Student: The target is a winged helix-turn-helix transcriptional regulator from Methanobrevibacter, or possibly one domain of it.

Its sequence is: MEEKLNKDEIWDLIGFIKISQTRYNTLKALEKDFLMPSEISRRTGIRTSQVSSALQKMKARGLVVCKNEHVRKGRIYMITEKGSMLLDMLDNNI

The starting 65-residue minibinder is: NKYMEEIIKLIEKIIKYMPREELGAFGRFVSFFLEGYKKGLLSQKVLKNYVEKFREYLEELKAQQ

Predicted starting complex, target first:
Amino acid sequence: MEEKLNKDEIWDLIGFIKISQTRYNTLKALEKDFLMPSEISRRTGIRTSQVSSALQKMKARGLVVCKNEHVRKGRIYMITEKGSMLLDMLDNNI
Amino acid sequence: NKYMEEIIKLIEKIIKYMPREELGAFGRFVSFFLEGYKKGLLSQKVLKNYVEKFREYLEELKAQQ
């Protein structure tokens, strides 16, 4: 069953991402690519620890998933449909 | 609105600590947020959650000093 966002949830996601450029840039880096935190760090200039922290918070909100949760190093992240929809909204309306 | 008064105070503090290259994007977001508030689009629950989001971000900025 496809999940739909209500108005309050949309505003909460907007704030979660747009208040922090670290979160926005981390999510944006995953728009078209599957990447490890170190690769996101290299592309964005954000420290890997900050990238990893942002990814965990975004994963908790359903914006990204980890493709290989079982490994301790070399975790690869992918944007979800929810994350992609959020980015489209942010880039077109804010 | 008590939440909005707190949010404004937090925004003023955030602007003092945040990287200059991020000010433009942050300012545009603040304008978008304030317009939503003015139009009555933000519930009290959302406003309360935004106090916590701005507070958390301010603490992150201070930790990076």
């Amino acid at each position: 069953m496809e999940e739909k966002l209500n108005k309050d949830e949309i505003w909460d996601l907007i704030g979660f991402i747009k208040i922090s450029q670290t979160r926005y840039n981390t999510l944006k880096a995953l728009e078209k690519d599957f990447l490890m935190p170190s690769e996101i760090s290299r592309r964005t200039g954000i420290r890997t620890s900050q990238v990893s922290s942002a990814l965990q918070k975004m994963k908790a909100r359903g914006l990204v998933v980890c493709k290989n949760e079982h490994v301790r190093k070399g975790r690869i992240y992918m944007i979800t449909e929810k994350g992609s929809m959020l980015l489209d909204m942010l880039d077109n309306n804010i | 609105n008590k939440y909005m008064e707190e949010i404004i105070k937090l925004i003023e503090k955030i602007i003092k600590y945040m990287p200059r290259e991020e000010l433009g994007a942050f300012g545009r977001f603040v304008s978008f947020f304030l317009e939503g508030y003015k139009k009555g689009l933000l519930s009290q629950k959302v406003l309360k959650n935004y106090v916590e989001k701005f507070r958390e971000y301010l603490e992150e900025l201070k930790a990076q000093q």

Where do they meet?

Tutor: The site is mostly helical. Target W11, I14, G15 and I19 form a largely nonpolar surface, flanked by acidic D8 and D12 and basic K18, R23 and K57. The binder covers it with helices 2 and 3 and the loop between them. All structures here, and all verdicts on whether a mutation strengthens, weakens or preserves binding, are computed rather than measured.

Student: What does A25F+S43D do in the first round?

Tutor: It is predicted to bind more weakly, so the starting design remains the current lead. In helix 2, binder A25 only grazes target Q21, whereas F25 reaches target K18, S20, Q21 and Y24. In the loop, however, D43 loses serine's hydrogen bond to target D8, and binder N49 loses its bond to target D12. An acid may be unwelcome near those aspartates, though neither mutation is tested alone.

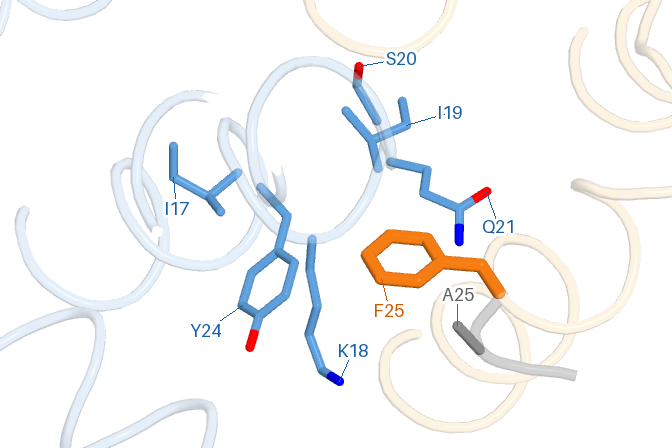
A25F is shown near target K18, S20, Q21 and Y24, with the old side chain gray, the new one orange and target residues blue. Dashes in these pictures mark polar contacts in a single prediction; a bond that most other predictions lack is treated as absent in the text.

Student: What about L41A+E56P?

Tutor: It is predicted to destabilize the complex greatly, and is dropped. Binder loop residue L41 brushes target W11, and E56 in helix 3 forms salt bridges with target R23 and K57. The variant cannot be placed reliably. Proline removes the charge and tends to break helices, a plausible cause, but L41A may contribute.

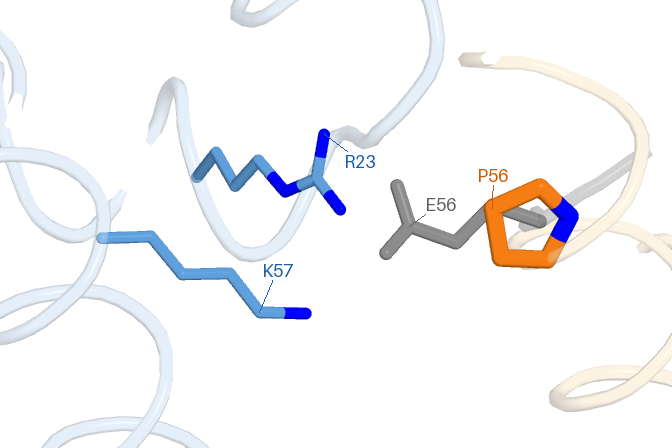
E56P is shown beside target R23 and K57, with the variant laid onto the earlier design's pose.

Student: And L42V, in the loop?

Tutor: It is predicted to bind more tightly and becomes the current lead. Both side chains rest against target W11, but now binder F33 also meets that tryptophan, F29 reaches target G15, and A25 meets target Q21. The shorter valine may let helix 2 settle closer.

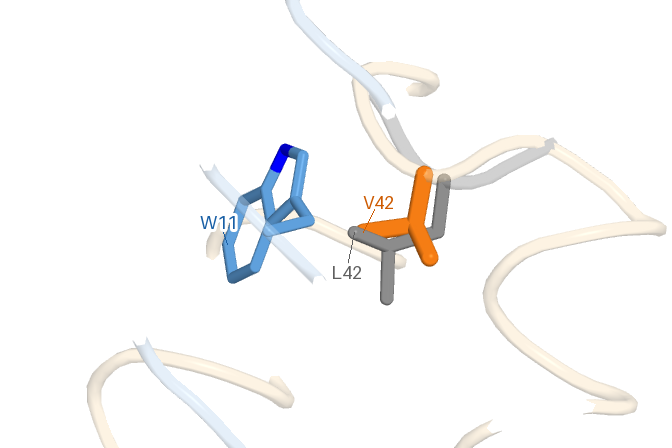
L42V is shown beside target W11.

Student: How does M18K+L41E fare?

Tutor: These loop mutations are predicted to stabilize the complex, and both carry forward. Binder M18 has no lasting contact, while the lysine hydrogen-bonds to the backbone of target I19. Binder position 41 bonds to target W11 through its own backbone, before and after. Binder K53 also gains a salt bridge with target D12 and contact with target F16, although helix 2 loses some packing. The credit cannot be divided between the mutations.

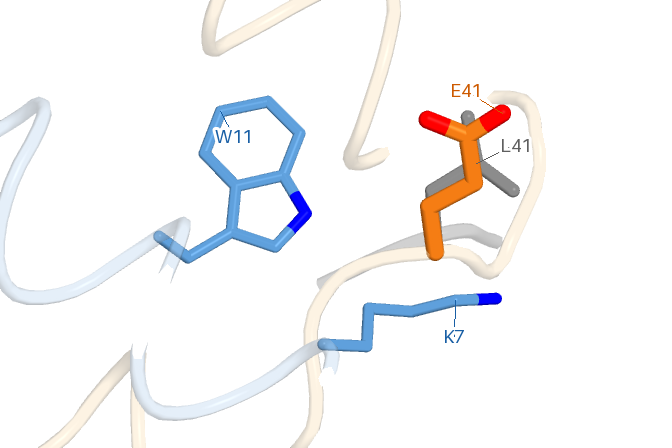
L41E is shown with target K7 and W11.

Student: What happens with E22L, in helix 2?

Tutor: It is predicted to bind far more weakly and is discarded. Binder E22 lies against target Q21, but leucine finds no steady partner. Binder K18 also loses its bond to target I19, and E60 its salt bridge with target K57, although E56 gains one with target R23. The glutamate may help position this polar edge of the interface.

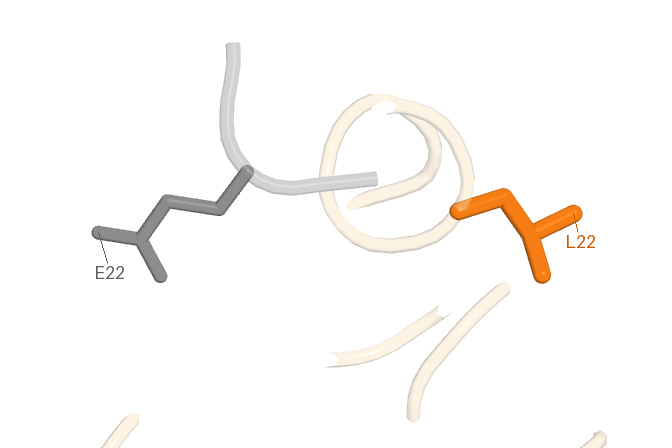
E22L is shown with the old binder laid onto the new pose and no target residue close enough to draw.

Student: And F29L+S43R?

Tutor: A large destabilization of the complex is predicted, so the current lead stays. In helix 2, binder F29 covers target I14, G15, K18 and I19, while leucine reaches only the latter two. Binder R43 replaces a hydrogen bond to target D8 with a salt bridge, and binder R28 ends up near the like-charged target K18. Lost aromatic coverage could explain the result, but so could arginine's bulk in the loop.

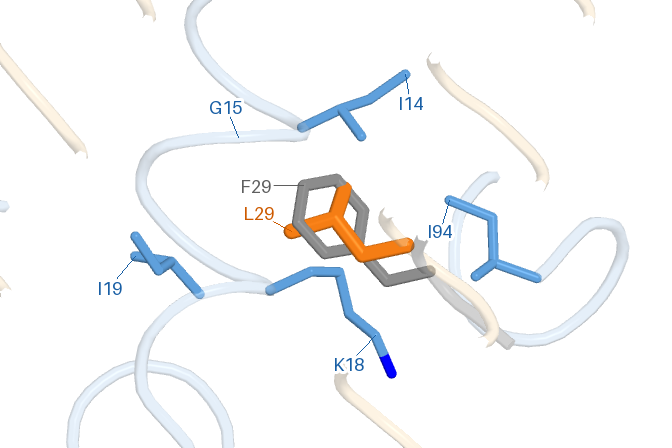
F29L is shown among target I14, G15, K18, I19 and I94.

Student: What does A25E do?

Tutor: Predicted binding is about unchanged, and the mutation is not adopted in this round. Where alanine skims target Q21, glutamate lies against it and forms a salt bridge with target K18. Exposed ion pairs often barely repay the cost of shedding water, which may apply here.

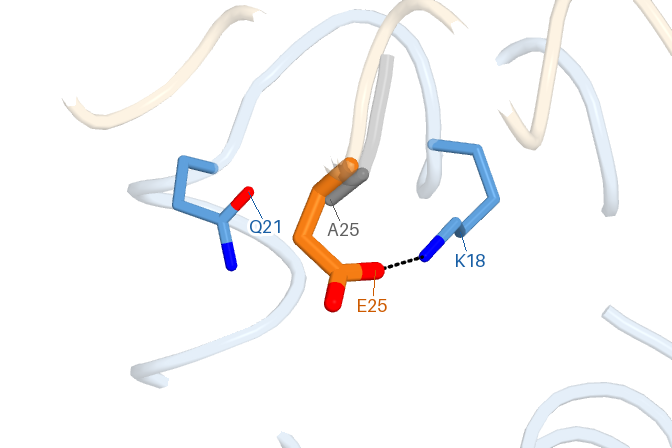
A25E is shown with target K18 and Q21.

Student: How about R28I+Q64T?

Tutor: The complex is predicted to be about as stable, so the current lead stands. In helix 2, binder R28 hydrogen-bonds to the backbone of target I94, and isoleucine substitutes nonpolar contact with that residue. Near the end of helix 3, T64 loses only a faint contact with target Q50. Neither original side chain appears essential.

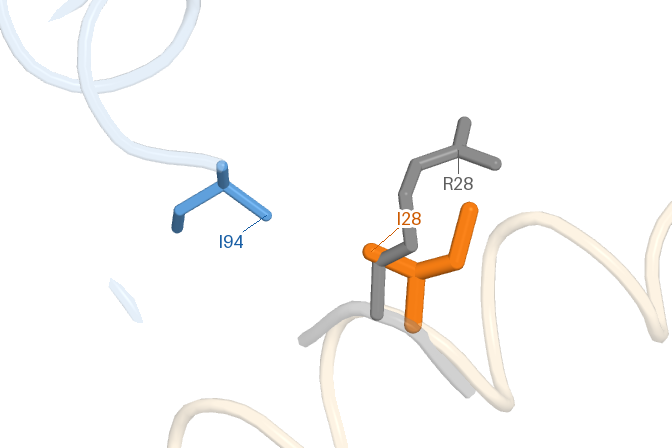
R28I is shown beside target I94.

Student: And R28T+E41V?

Tutor: This pair is predicted to bind much more weakly and is left behind. Binder T28 loses the bond to target I94, while V41 keeps its backbone bond to target W11. Binder F33 comes away from that tryptophan, and Q64 meets target Q50. Since R28's bond seemed dispensable in the previous round, poorer packing around target W11 is a likelier cause, but either mutation could be responsible.

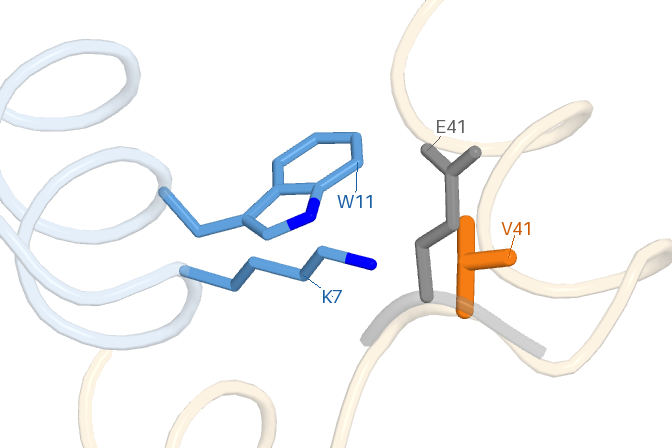
E41V is shown with target K7 and W11.

Student: What comes of R28M+N49S?

Tutor: It is predicted to destabilize the complex and is not kept. Methionine gives up the hydrogen bond and hardly reaches target I94. In helix 3, binder S49 still hydrogen-bonds to target D12 but lacks asparagine's packing against it. Either thinner contact could account for the loss.

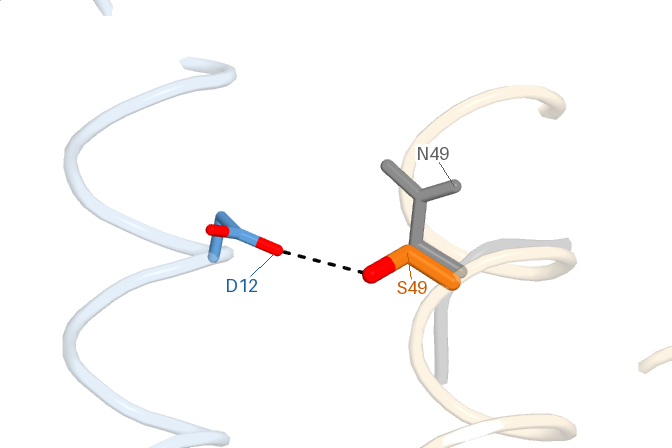
N49S is shown beside target D12.

Student: What about A25E+K53L?

Tutor: It is predicted to bind more tightly, and both mutations join the current lead. Binder E25 again pairs with target K18. In helix 3, L53 gives up lysine's contacts with target D12, including the salt bridge, but stays against target G15, F16 and I19. Binder Y57 gains a hydrogen bond to the backbone of target I19, while F29 loses contact with that residue. A25E alone was neutral on the same design, which points to K53L, possibly in cooperation with it. Leucine probably suits this nonpolar patch better than a partly buried charge.

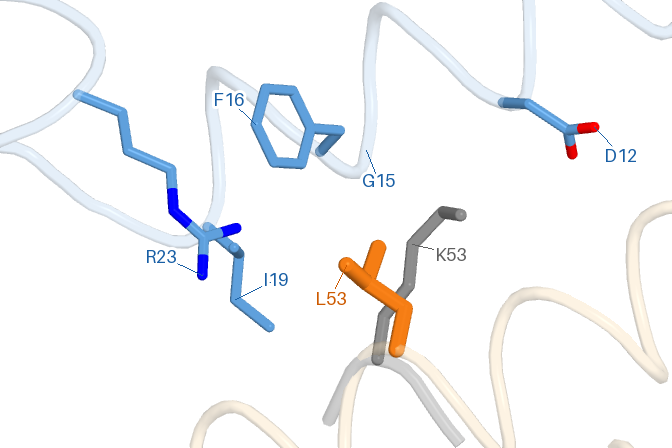
K53L is shown among target D12, G15, F16, I19 and R23.

Student: How does F29A+N49E turn out?

Tutor: Weaker binding is predicted, so it is set aside. Alanine keeps contact with target K18 but loses the ring's hold on target I14 and G15. Binder E49 replaces a hydrogen bond to target D12 with a nearby like charge. Binder F32 picks up some packing, but binder K18, E25 and F33 each lose an interaction. Both a cavity and charge repulsion are plausible causes.

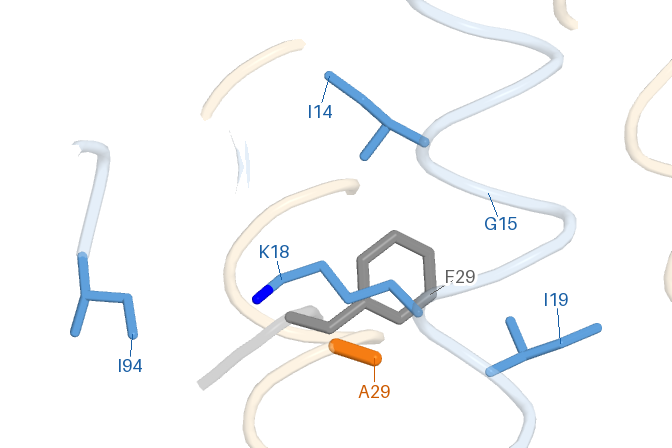
F29A is shown among target I14, G15, K18, I19 and I94.

Student: And V46R, in helix 3?

Tutor: It is predicted to destabilize the complex severely and is rejected. Binder V46 nestles against target D8 and W11. The variant has no trustworthy placement, so its contacts are unknown. Arginine could in principle pair with an aspartate, but it is probably too long and polar for this spot.

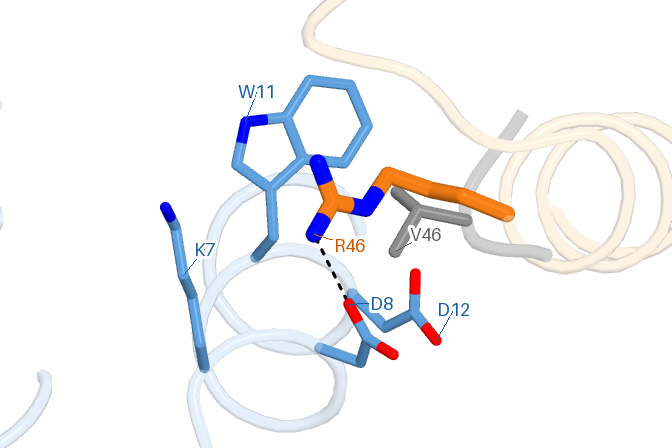
V46R is shown with target K7, D8, W11 and D12.

Student: What does R28E+F33V do, both in helix 2?

Tutor: It is predicted to bind more weakly, leaving the current lead in place. By now binder R28 only grazes target I94, and glutamate makes no stable contact. Binder V33 scarcely reaches target W11, against which phenylalanine lies. Binder E25 also trades its salt bridge with target K18 for a hydrogen bond to target Q21. Losing the aromatic contact seems the likelier cause, though it is not isolated.

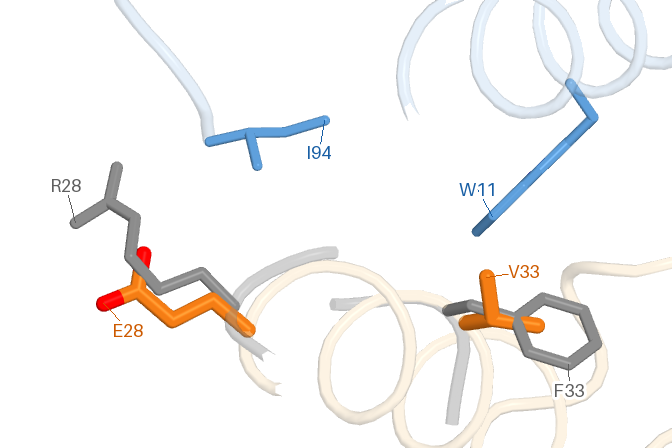
F33V and R28E are shown with target W11 and I94.

Student: And R28M+V46R?

Tutor: Far weaker binding is predicted, and the pair is dropped. The variant's position is too uncertain to tell what replaces binder R28's light touch on target I94 or V46's fit against target D8 and W11. V46R alone already gives a large predicted loss, so it is probably sufficient here.

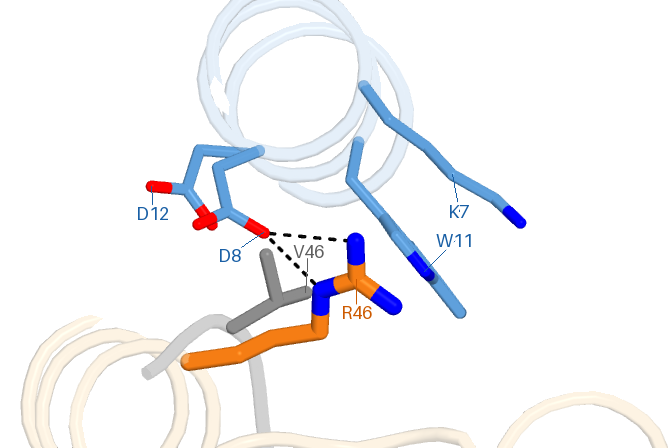
V46R is shown near target K7, D8, W11 and D12.

Student: What about V42D, in the loop?

Tutor: It is predicted to destabilize the complex greatly and is not retained. Binder V42 sits against target W11, and the variant yields no reliable arrangement. Aspartate is similar in size but charged, so it presumably makes a poor partner for the indole ring.

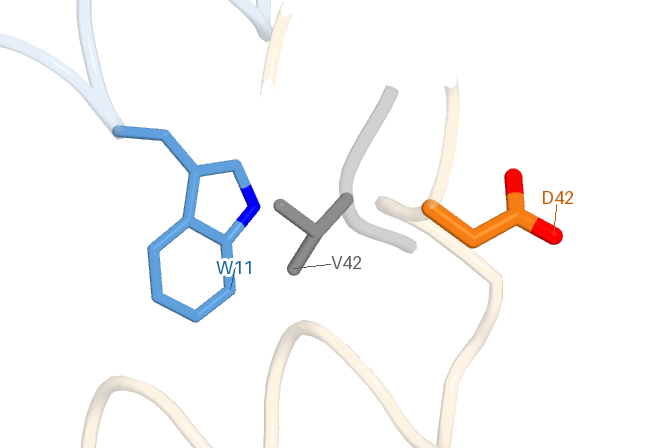
V42D is shown beside target W11, with the variant laid onto the earlier design's pose.

Student: Which design is best overall?

Tutor: The one carrying M18K+A25E+L41E+L42V+K53L. It is predicted to bind far more tightly than the start, with a confidently modelled interface.

Its sequence is: NKYMEEIIKLIEKIIKYKPREELGEFGRFVSFFLEGYKKGEVSQKVLKNYVELFREYLEELKAQQ

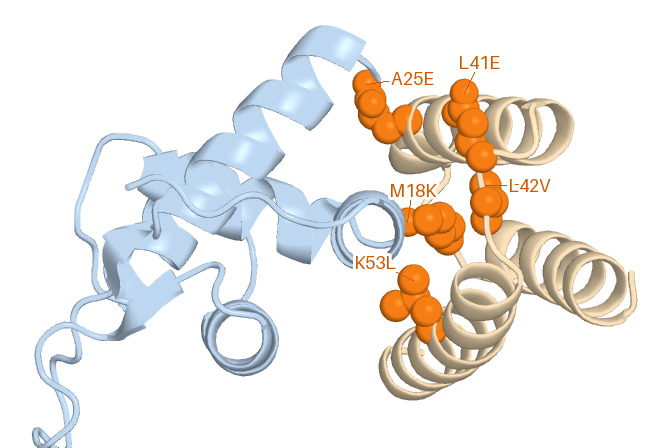
The whole final complex is shown with the target pale blue, the binder pale orange and side chains that differ from the start as orange spheres.

Student: So what does this target want from a binder?

Tutor: The predictions favor a closely fitted nonpolar core. Target W11 is surrounded by compact binder V42 and V46 and aromatic F32, F33 and Y50. The patch from target I14 to I19 takes binder F26, F29, L53, F54 and Y57, though most of these aromatics are never varied.

Around the rim they favor polar partners: binder K18 at the backbone of target I19, E22 at target Q21, S43 at target D8, N49 at target D12, and E60 at target R23 and K57. An extra salt bridge need not improve predicted binding.

They argue against arginine at binder position 46, aspartate at 42 and leucine at 22. Less certainly, because the evidence comes from paired mutations, they also disfavor shrinking binder F29 or F33, placing acids beside target D8 and D12, and putting proline in helix 3.